The target is a DUF2188 domain-containing protein from Pseudonocardiaceae.

Target sequence: MRGDVETYFEGGRWKNKVEGNDLASSSHLTKDDARTNGREMAIAHAVDHIVRDRDGTISEHEVYPRGRDPHTLPR

Starting minibinder sequence: DDDNFVFIFQKTKKGKIYKFSIRKDKKTLQIKQGDNVVWIPLSAVKTISNFLGFFGFTPKEIKDILIEIKKNL

In silico complex, binder last:
């Protein structure tokens, strides 16, 4: 189970939640604050970070850990 | 989802005020800074430490904060 982090808009606020959980793990007034928090959460847990626009459309998708990415490997 | 949080203490780091609250059932920690809120299970000590580190707290400060949280359980 991946437990990816989603950044999304709900109830007038931007939130992050872990895939599989029903409740948000954080809540923020702005998209930028939520995105930053969600990214750090995804990095720390080595999962993907998905950002959705207000209409639910995925607008950003970053993969963590960067074991499959160039952060630690010469490429 | 709720007004069931009880404030326990606050800390200032890099000019930002972090307010720590515990849910009345003693299962969830809330950390609030300005308009930003994080909810973390109190059993998830590593996750709490990771967020405190992200906020800029040092390992020594994190240890002290965890002790202070425990005193309020």
């Amino acid at each position: 189970m991946r437990g990816d982090v989603e950044t999304y808009f709900e109830g007038g606020r931007w939130k992050n939640k872990v895939e599989g959980n029903d409740l948000a793990s954080s809540s923020h007034l702005t998209k930028d604050d939520a995105r930053t928090n969600g990214r750090e959460m995804a990095i720390a847990h080595a999962v993907d970070h998905i950002v959705r626009d207000r209409d639910g459309t995925i607008s950003e998708h970053e993969v963590y850990p960067r074991g499959r990415d160039p952060h630690t490997l010469p490429r | 989802d709720d007004d069931n949080f009880v404030f326990i203490f606050q800390k200032t780091k890099k000019g930002k005020i972090y307010k720590f609250s515990i849910r009345k059932d003693k299962k969830t920690l809330q950390i609030k800074q300005g308009d930003n809120v994080v909810w973390i299970p109190l059993s998830a000590v590593k996750t709490i430490s990771n967020f405190l580190g992200f906020f800029g707290f040092t390992p020594k400060e994190i240890k002290d904060i965890l002790i202070e949280i425990k005193k309020n359980l």

Every structure and every effect on binding described here comes from computation, not from experiment.

## Trial 1: Phe54→Gln

Phe54, in the binder's first helix, rests against Thr36 and Glu40 on a target helix. With glutamine in its place, the variant ranks worse than the starting design, which remains the parent, the best design so far and the basis for the next trial. The variant cannot be placed reliably on the target. A flexible, polar amide is probably a poor substitute for a ring that can cover the threonine methyl group and the carbon stem of glutamate.

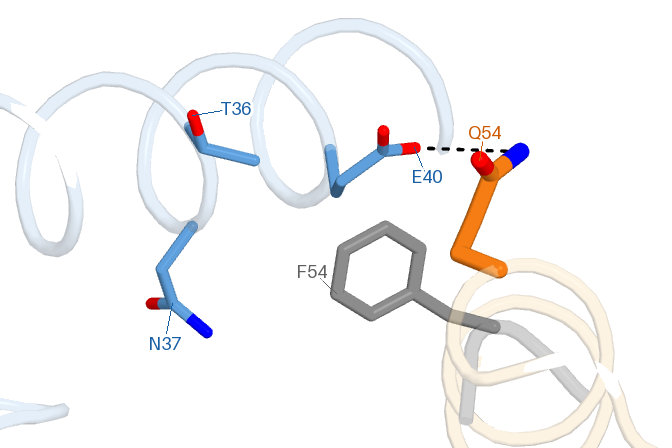
Binder Phe54→Gln, with the old side chain in gray, the new one in orange, and target Thr36, Asn37 and Glu40 in blue. Each close-up shows one of several predicted models, with close polar atoms joined by dashes; the description keeps to bonds found in a majority of the models.

## Trial 2: Asp35→Leu/Val38→Asp

Binder loop residue Asp35 makes a backbone hydrogen bond to target Arg13 and lies against target Leu29. Val38, on the binder's fourth strand, only grazes target Ser25, Ser26 and Asn37. The double mutant scores far below the parent and has no dependable bound structure. Removing a negative charge near arginine could be costly, as could putting aspartate, a poor strand former, in place of valine. The trial cannot separate these effects.

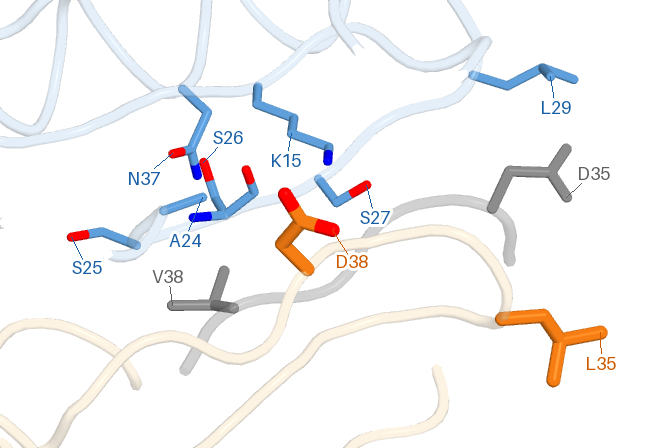
Asp35→Leu/Val38→Asp laid onto the parent's pose, with target Lys15, Ala24 to Ser27, Leu29 and Asn37.

## Trial 3: Asp35→Glu

This mutation lengthens binder Asp35 by one methylene group, keeping a negative charge beside target Arg13 and Leu29. The variant ranks better and becomes the parent. Glu35 retains the backbone hydrogen bond and the packing against Leu29, and adds a salt bridge with Arg13. The longer polar side chain seems to fit this site better, though the salt bridge need not be the reason for the gain.

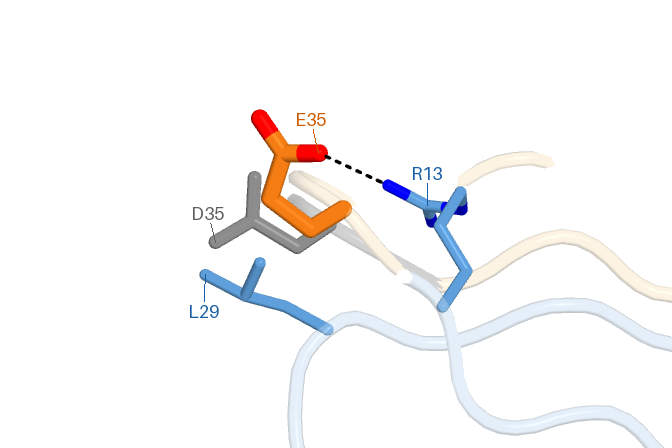
Binder Asp35→Glu beside target Arg13 and Leu29.

## Trial 4: Glu35→Tyr

Tyrosine now replaces binder Glu35, which pairs with target Arg13 and leans on target Leu29. The mutation is predicted to be severely damaging, and no trustworthy binding arrangement emerges. Tyrosine removes the charge, but its long, bulky ring may be the greater problem for this loop.

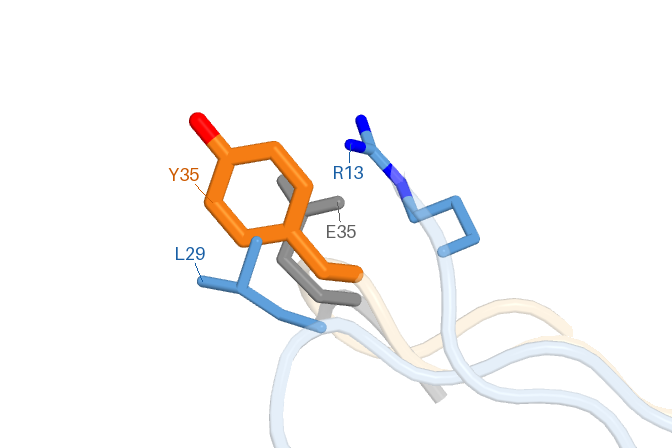
Binder Glu35→Tyr with target Arg13 and Leu29.

## Trial 5: Val37→Ala

Val37, on the binder's fourth strand, shares a main-chain hydrogen bond with target Ser27. Trimmed to alanine, it scores below the parent. That bond survives, but binder Asn36 no longer packs against target Asp33, nor binder Phe51 against target Asn37. Branching at the beta carbon favors a strand conformation, so alanine may hold this segment less firmly and let the interface shift.

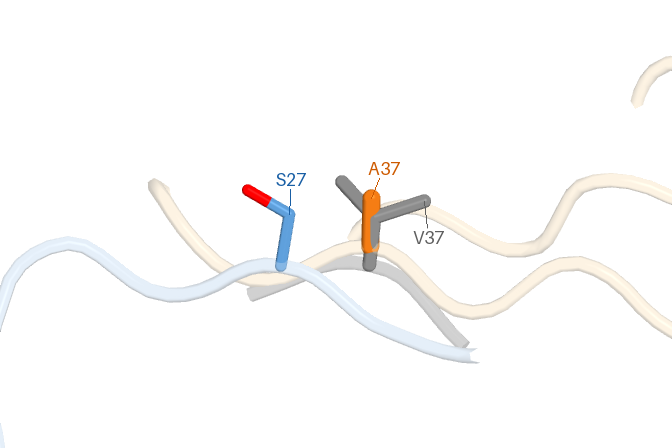
Binder Val37→Ala opposite target Ser27.

## Trial 6: Trp39→Ile

Farther along the same binder strand, Trp39 pairs its backbone with target Ser25 and spreads over target Ser25, Ser26 and Ser27. Isoleucine here ranks worse than the parent, and its contacts cannot be assigned with confidence. Since isoleucine suits strands well, the likelier cause is the loss of tryptophan's broad, flat surface.

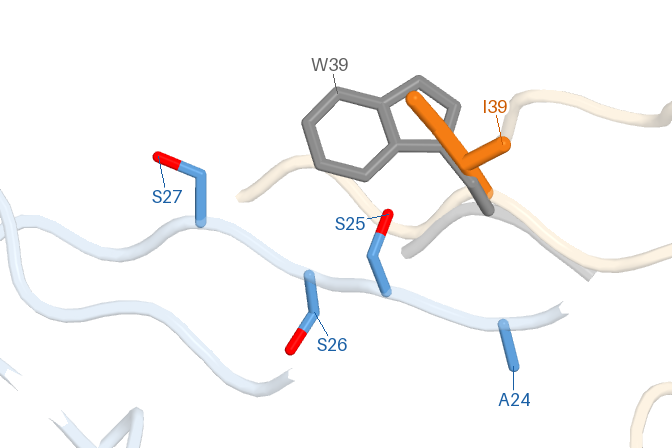
Binder Trp39→Ile with target Ala24 to Ser27.

## Trial 7: Phe54→Leu

Leucine keeps binder position 54 hydrophobic where phenylalanine meets target Thr36 and Glu40. The mutation is expected to hurt. Leu54 still touches the same residues, so the list of partners does not explain the drop. A branched side chain may simply cover the helix surface less closely than a flat ring.

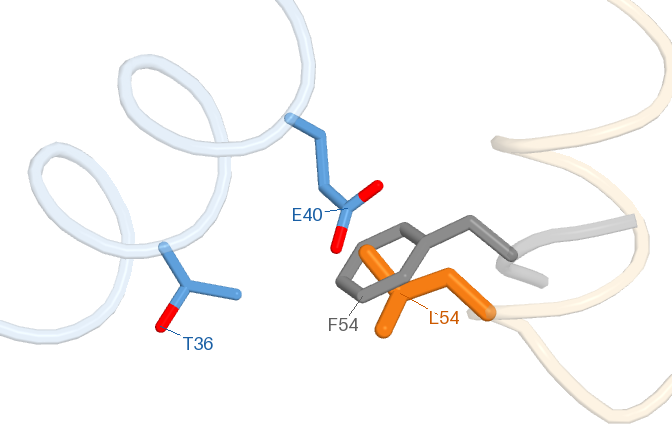
Binder Phe54→Leu against target Thr36 and Glu40.

## Trial 8: Trp39→Gln

Binder Trp39, which lies across target Ser25 to Ser27, changes to glutamine. This variant ranks far worse, and its position on the target is uncertain. Serines might seem to invite a polar partner, but their small side chains also leave the strand open for a ring to lie on. Glutamine probably supplies too little of that packing.

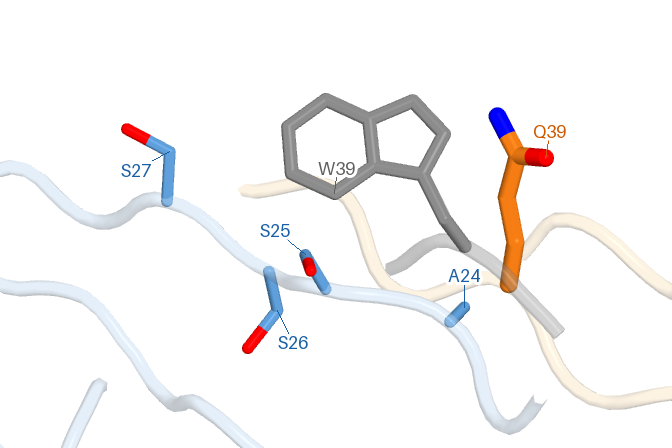
Binder Trp39→Gln alongside target Ala24 to Ser27.

## Trial 9: Asn36→His

Asn36, at the start of the binder's fourth strand, hydrogen-bonds to target His28 and sits against target Asp33. Histidine in its place is predicted to be highly damaging. No reliable complex is obtained. Although histidine can also donate and accept hydrogen bonds, its ring may be too large, or present its nitrogens at unsuitable angles, in a site that fits a small amide.

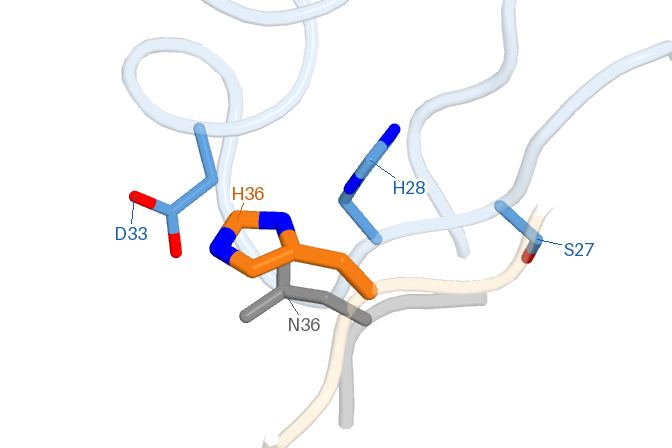
Binder Asn36→His among target Ser27, His28 and Asp33.

## Trial 10: Glu35→Ile/Trp39→Thr

Beta-branched residues replace binder Glu35, the partner of target Arg13 and Leu29, and binder Trp39, which covers target Ser25 to Ser27. Together they score far below the parent, with no well-defined binding mode. The variant gives up a polar loop residue and a large ring at once. Earlier trials suggest that either loss could matter, but neither is isolated here.

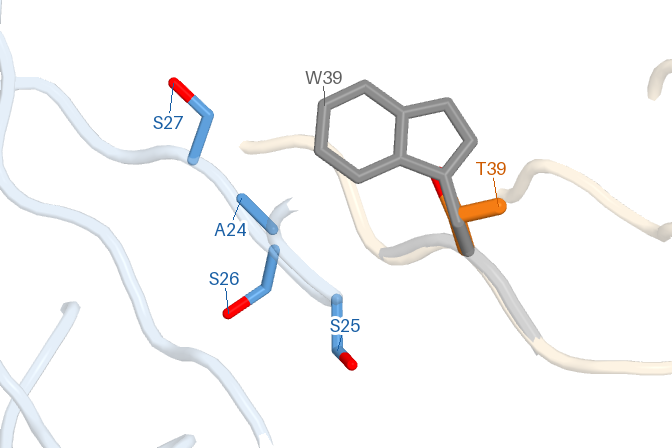
Trp39→Thr in the variant laid onto the parent's pose, with target Ala24 to Ser27.

## Trial 11: Trp39→Tyr

Tyrosine offers a smaller aromatic group where binder Trp39 spans target Ser25 to Ser27. The variant ranks worse. Tyr39 keeps the backbone bond and packing with Ser25 but no longer covers Ser26 or Ser27, and a new contact between binder Pro41 and target Leu23 does not make up the difference. The full width of the indole appears to matter, beyond aromatic character alone.

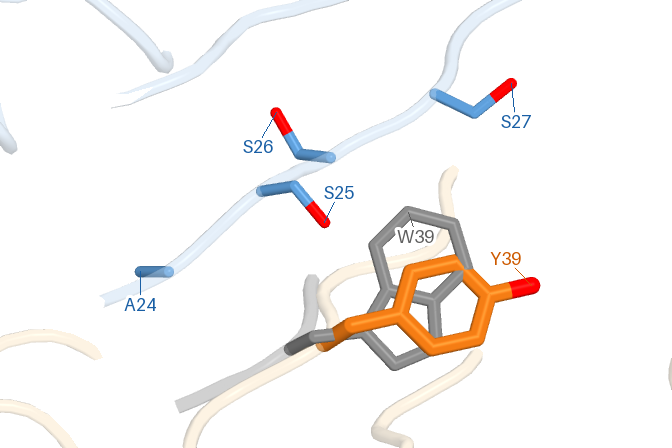
Binder Trp39→Tyr next to target Ala24 to Ser27.

## Trial 12: Phe54→His

This trial swaps the ring of binder Phe54, which contacts target Thr36 and Glu40, for the smaller, polar ring of histidine. It scores below the parent. His54 stays against Glu40 but loses Thr36, consistent with a patch that prefers a larger, nonpolar face.

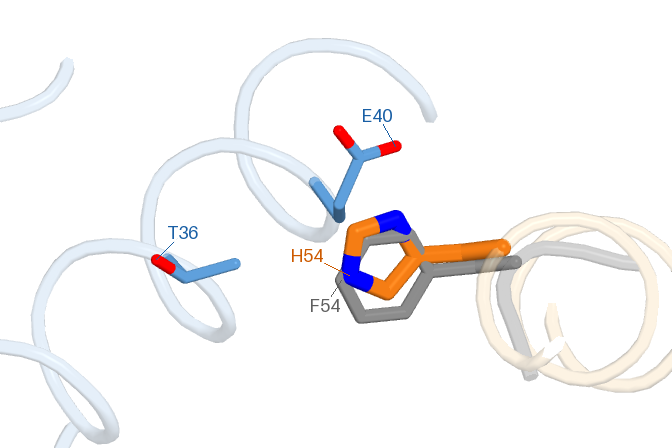
Binder Phe54→His near target Thr36 and Glu40.

## Trial 13: Phe54→Ala

Alanine removes the ring that binder Phe54 presents to target Thr36 and Glu40. The mutation is predicted to be damaging, and only the contact with Glu40 remains. With glutamine, leucine and histidine also falling short, phenylalanine's advantage probably lies in its combination of size, flatness and hydrophobicity.

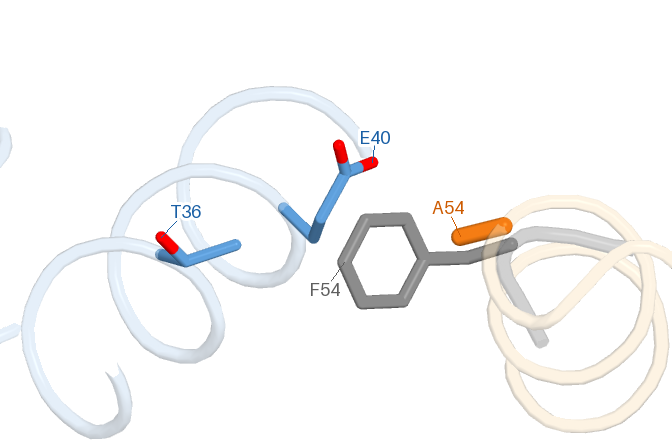
Binder Phe54→Ala facing target Thr36 and Glu40.

## Trial 14: Asn36→Arg

Arginine brings a positive charge to binder position 36, where asparagine bonds to target His28 and touches the acidic target residue Asp33. The variant ranks far worse than the parent. It has no credible placement, so there is no evidence of a salt bridge to Asp33. A nearby opposite charge is probably of little use if the side chain is too long for the site.

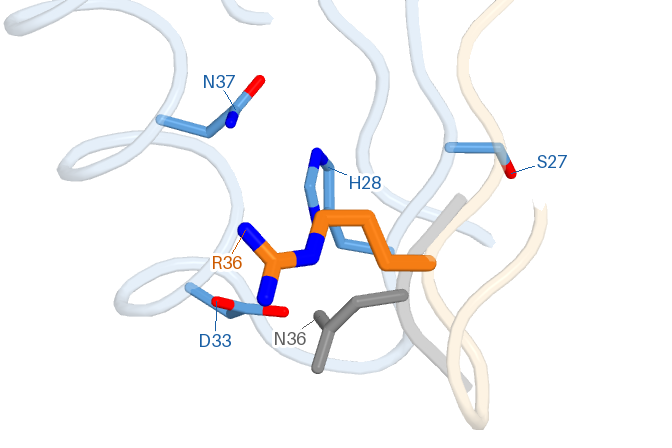
Binder Asn36→Arg with target Ser27, His28, Asp33 and Asn37.

## Trial 15: Glu35→His

Binder Glu35, with its salt bridge to target Arg13 and its packing against target Leu29, changes to histidine. The mutation is predicted to be tolerated, ranking about level with the parent, which keeps Glu35. His35 lacks the salt bridge but preserves the backbone bond to Arg13 and the Leu29 contact, while binder Asn36 gains packing against target His28. A negative charge thus appears dispensable, perhaps because a medium-sized polar residue is enough or because the added packing compensates.

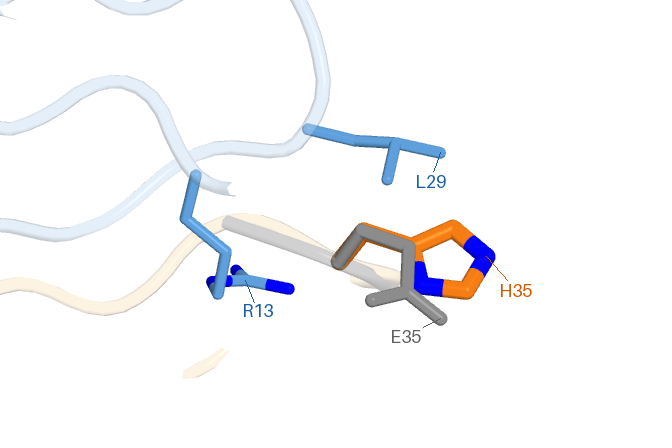
Binder Glu35→His beside target Arg13 and Leu29.

## Trial 16: Thr47→Asp

Thr47, in the binder's first helix, makes only glancing contact with His45 on the target helix. Aspartate here scores above the parent and is carried forward along with Glu35. Asp47 forms a hydrogen bond to His45, a plausible source of the gain because a carboxylate is a good acceptor for an imidazole NH. Elsewhere, binder Asn36 settles against target His28 and binder Phe51 loses its packing with target Asn37, so a small adjustment of the interface may also contribute.

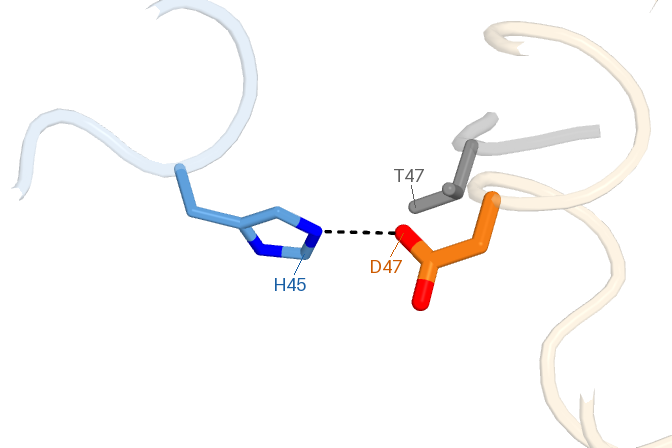
Binder Thr47→Asp with target His45.

## Trial 17: Asn36→His

Histidine is tried again at binder position 36, now in the parent carrying Asp47, where asparagine bonds to target His28 and nestles against both it and target Asp33. The mutation is again expected to hurt badly, and the bound structure is unresolved. The improvement in the binder's helix does not rescue it, which supports a local preference for the compact amide.

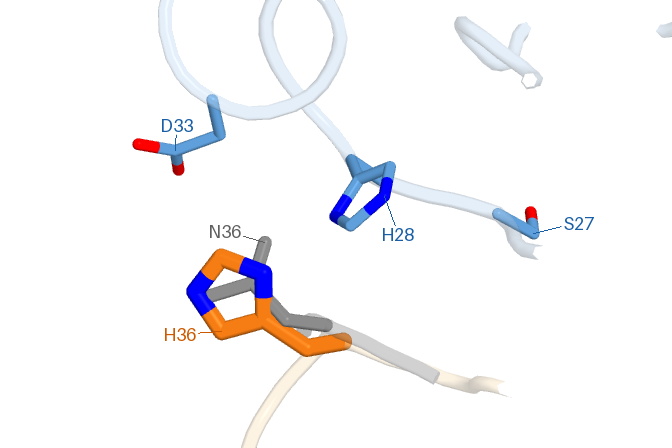
Binder Asn36→His near target Ser27, His28 and Asp33.

## Trial 18: Val37→Ile/Phe55→Gln

Binder Val37 pairs through its backbone with target Ser27, while Phe55, in the binder's first helix, has no consistent contact with the target. With isoleucine and glutamine in their respective places, the variant ranks far better and becomes the parent.

The contacts change too little to explain so large a gain: Ile37 keeps the same backbone bond, and Gln55 just brushes target Glu40. Isoleucine may fill more space while retaining the beta branching that alanine lacks, and glutamine may suit the polar rim of the interface better than phenylalanine. Neither mutation is tested alone, so the credit belongs to the pair.

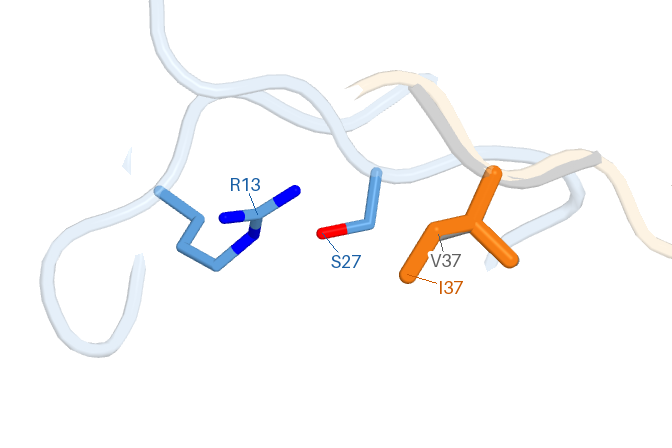
Binder Val37→Ile with target Arg13 and Ser27.

## Trial 19: Ser21→Gly/Gln55→Arg

Ser21, on the binder's second strand, makes no lasting contact with the target, and binder Gln55 only skims target Glu40. Changing them to glycine and arginine leaves the ranking essentially unchanged, so the parent is retained. Gly21 likewise has no steady partner, while Arg55 forms a salt bridge with Glu40. An ion pair exposed to water may add little, or the flexibility of glycine may cancel a benefit.

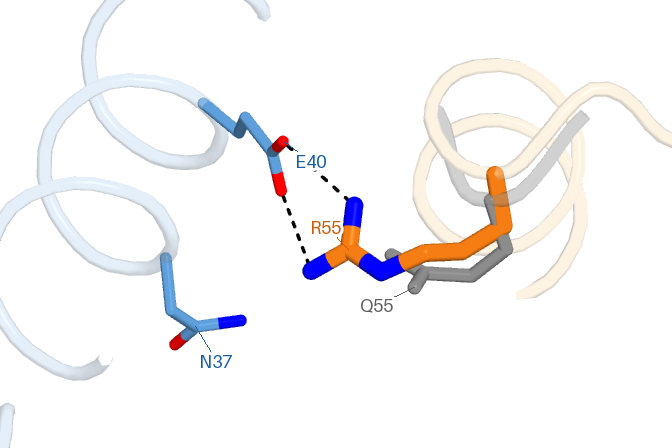
Binder Gln55→Arg near target Asn37 and Glu40.

## The resulting design

The best design overall is the variant from trial 18. It carries Asp35→Glu/Val37→Ile/Thr47→Asp/Phe55→Gln, ranks far better than the starting design, and has a confidently predicted interface.

Final sequence: DDDNFVFIFQKTKKGKIYKFSIRKDKKTLQIKQGENIVWIPLSAVKDISNFLGFQGFTPKEIKDILIEIKKNL

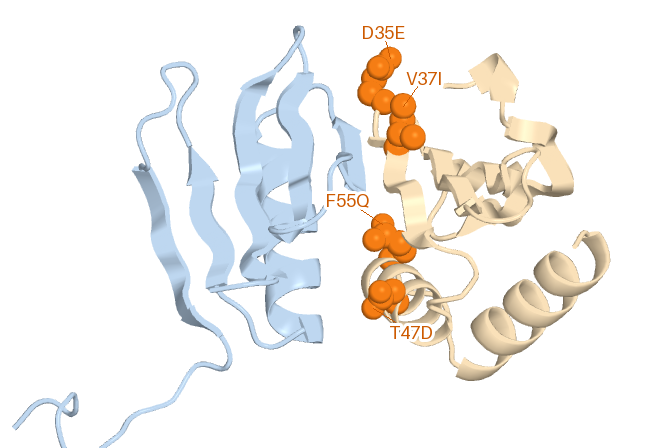
The whole final complex, with the target in pale blue, the binder in pale orange and the side chains that differ from the start as orange spheres.

## What this target wants from a binder

The predictions favor a binder strand that pairs with the target's strand, through backbone bonds from binder positions 37 and 39 to target Ser27 and Ser25. Position 37 does best with a beta-branched residue, isoleucine in the top design, and position 39 with tryptophan, whose ring spans the target's serines. Between them, binder Val38 rests on target Ser26. Binder position 36 favors asparagine against target His28 and Asp33, and position 35 a medium-sized polar residue, glutamate or histidine, beside target Arg13 and Leu29.

Along the target helix, the predictions favor binder Asp47 as a hydrogen-bond acceptor for target His45 and binder Phe54 against target Glu40, with binder Asn50 lying on target Ala44. Glutamine and arginine both appear acceptable at binder position 55, though each is tested only alongside another mutation.

The binder changes predicted to hurt most are histidine or arginine at 36, tyrosine at 35 and glutamine at 39, along with the double mutants that put leucine or isoleucine at 35. Smaller side chains at 37, 39 and 54 are also disfavored. Overall, the predictions reward preserving strand pairing and side-chain fit more consistently than adding a complementary charge.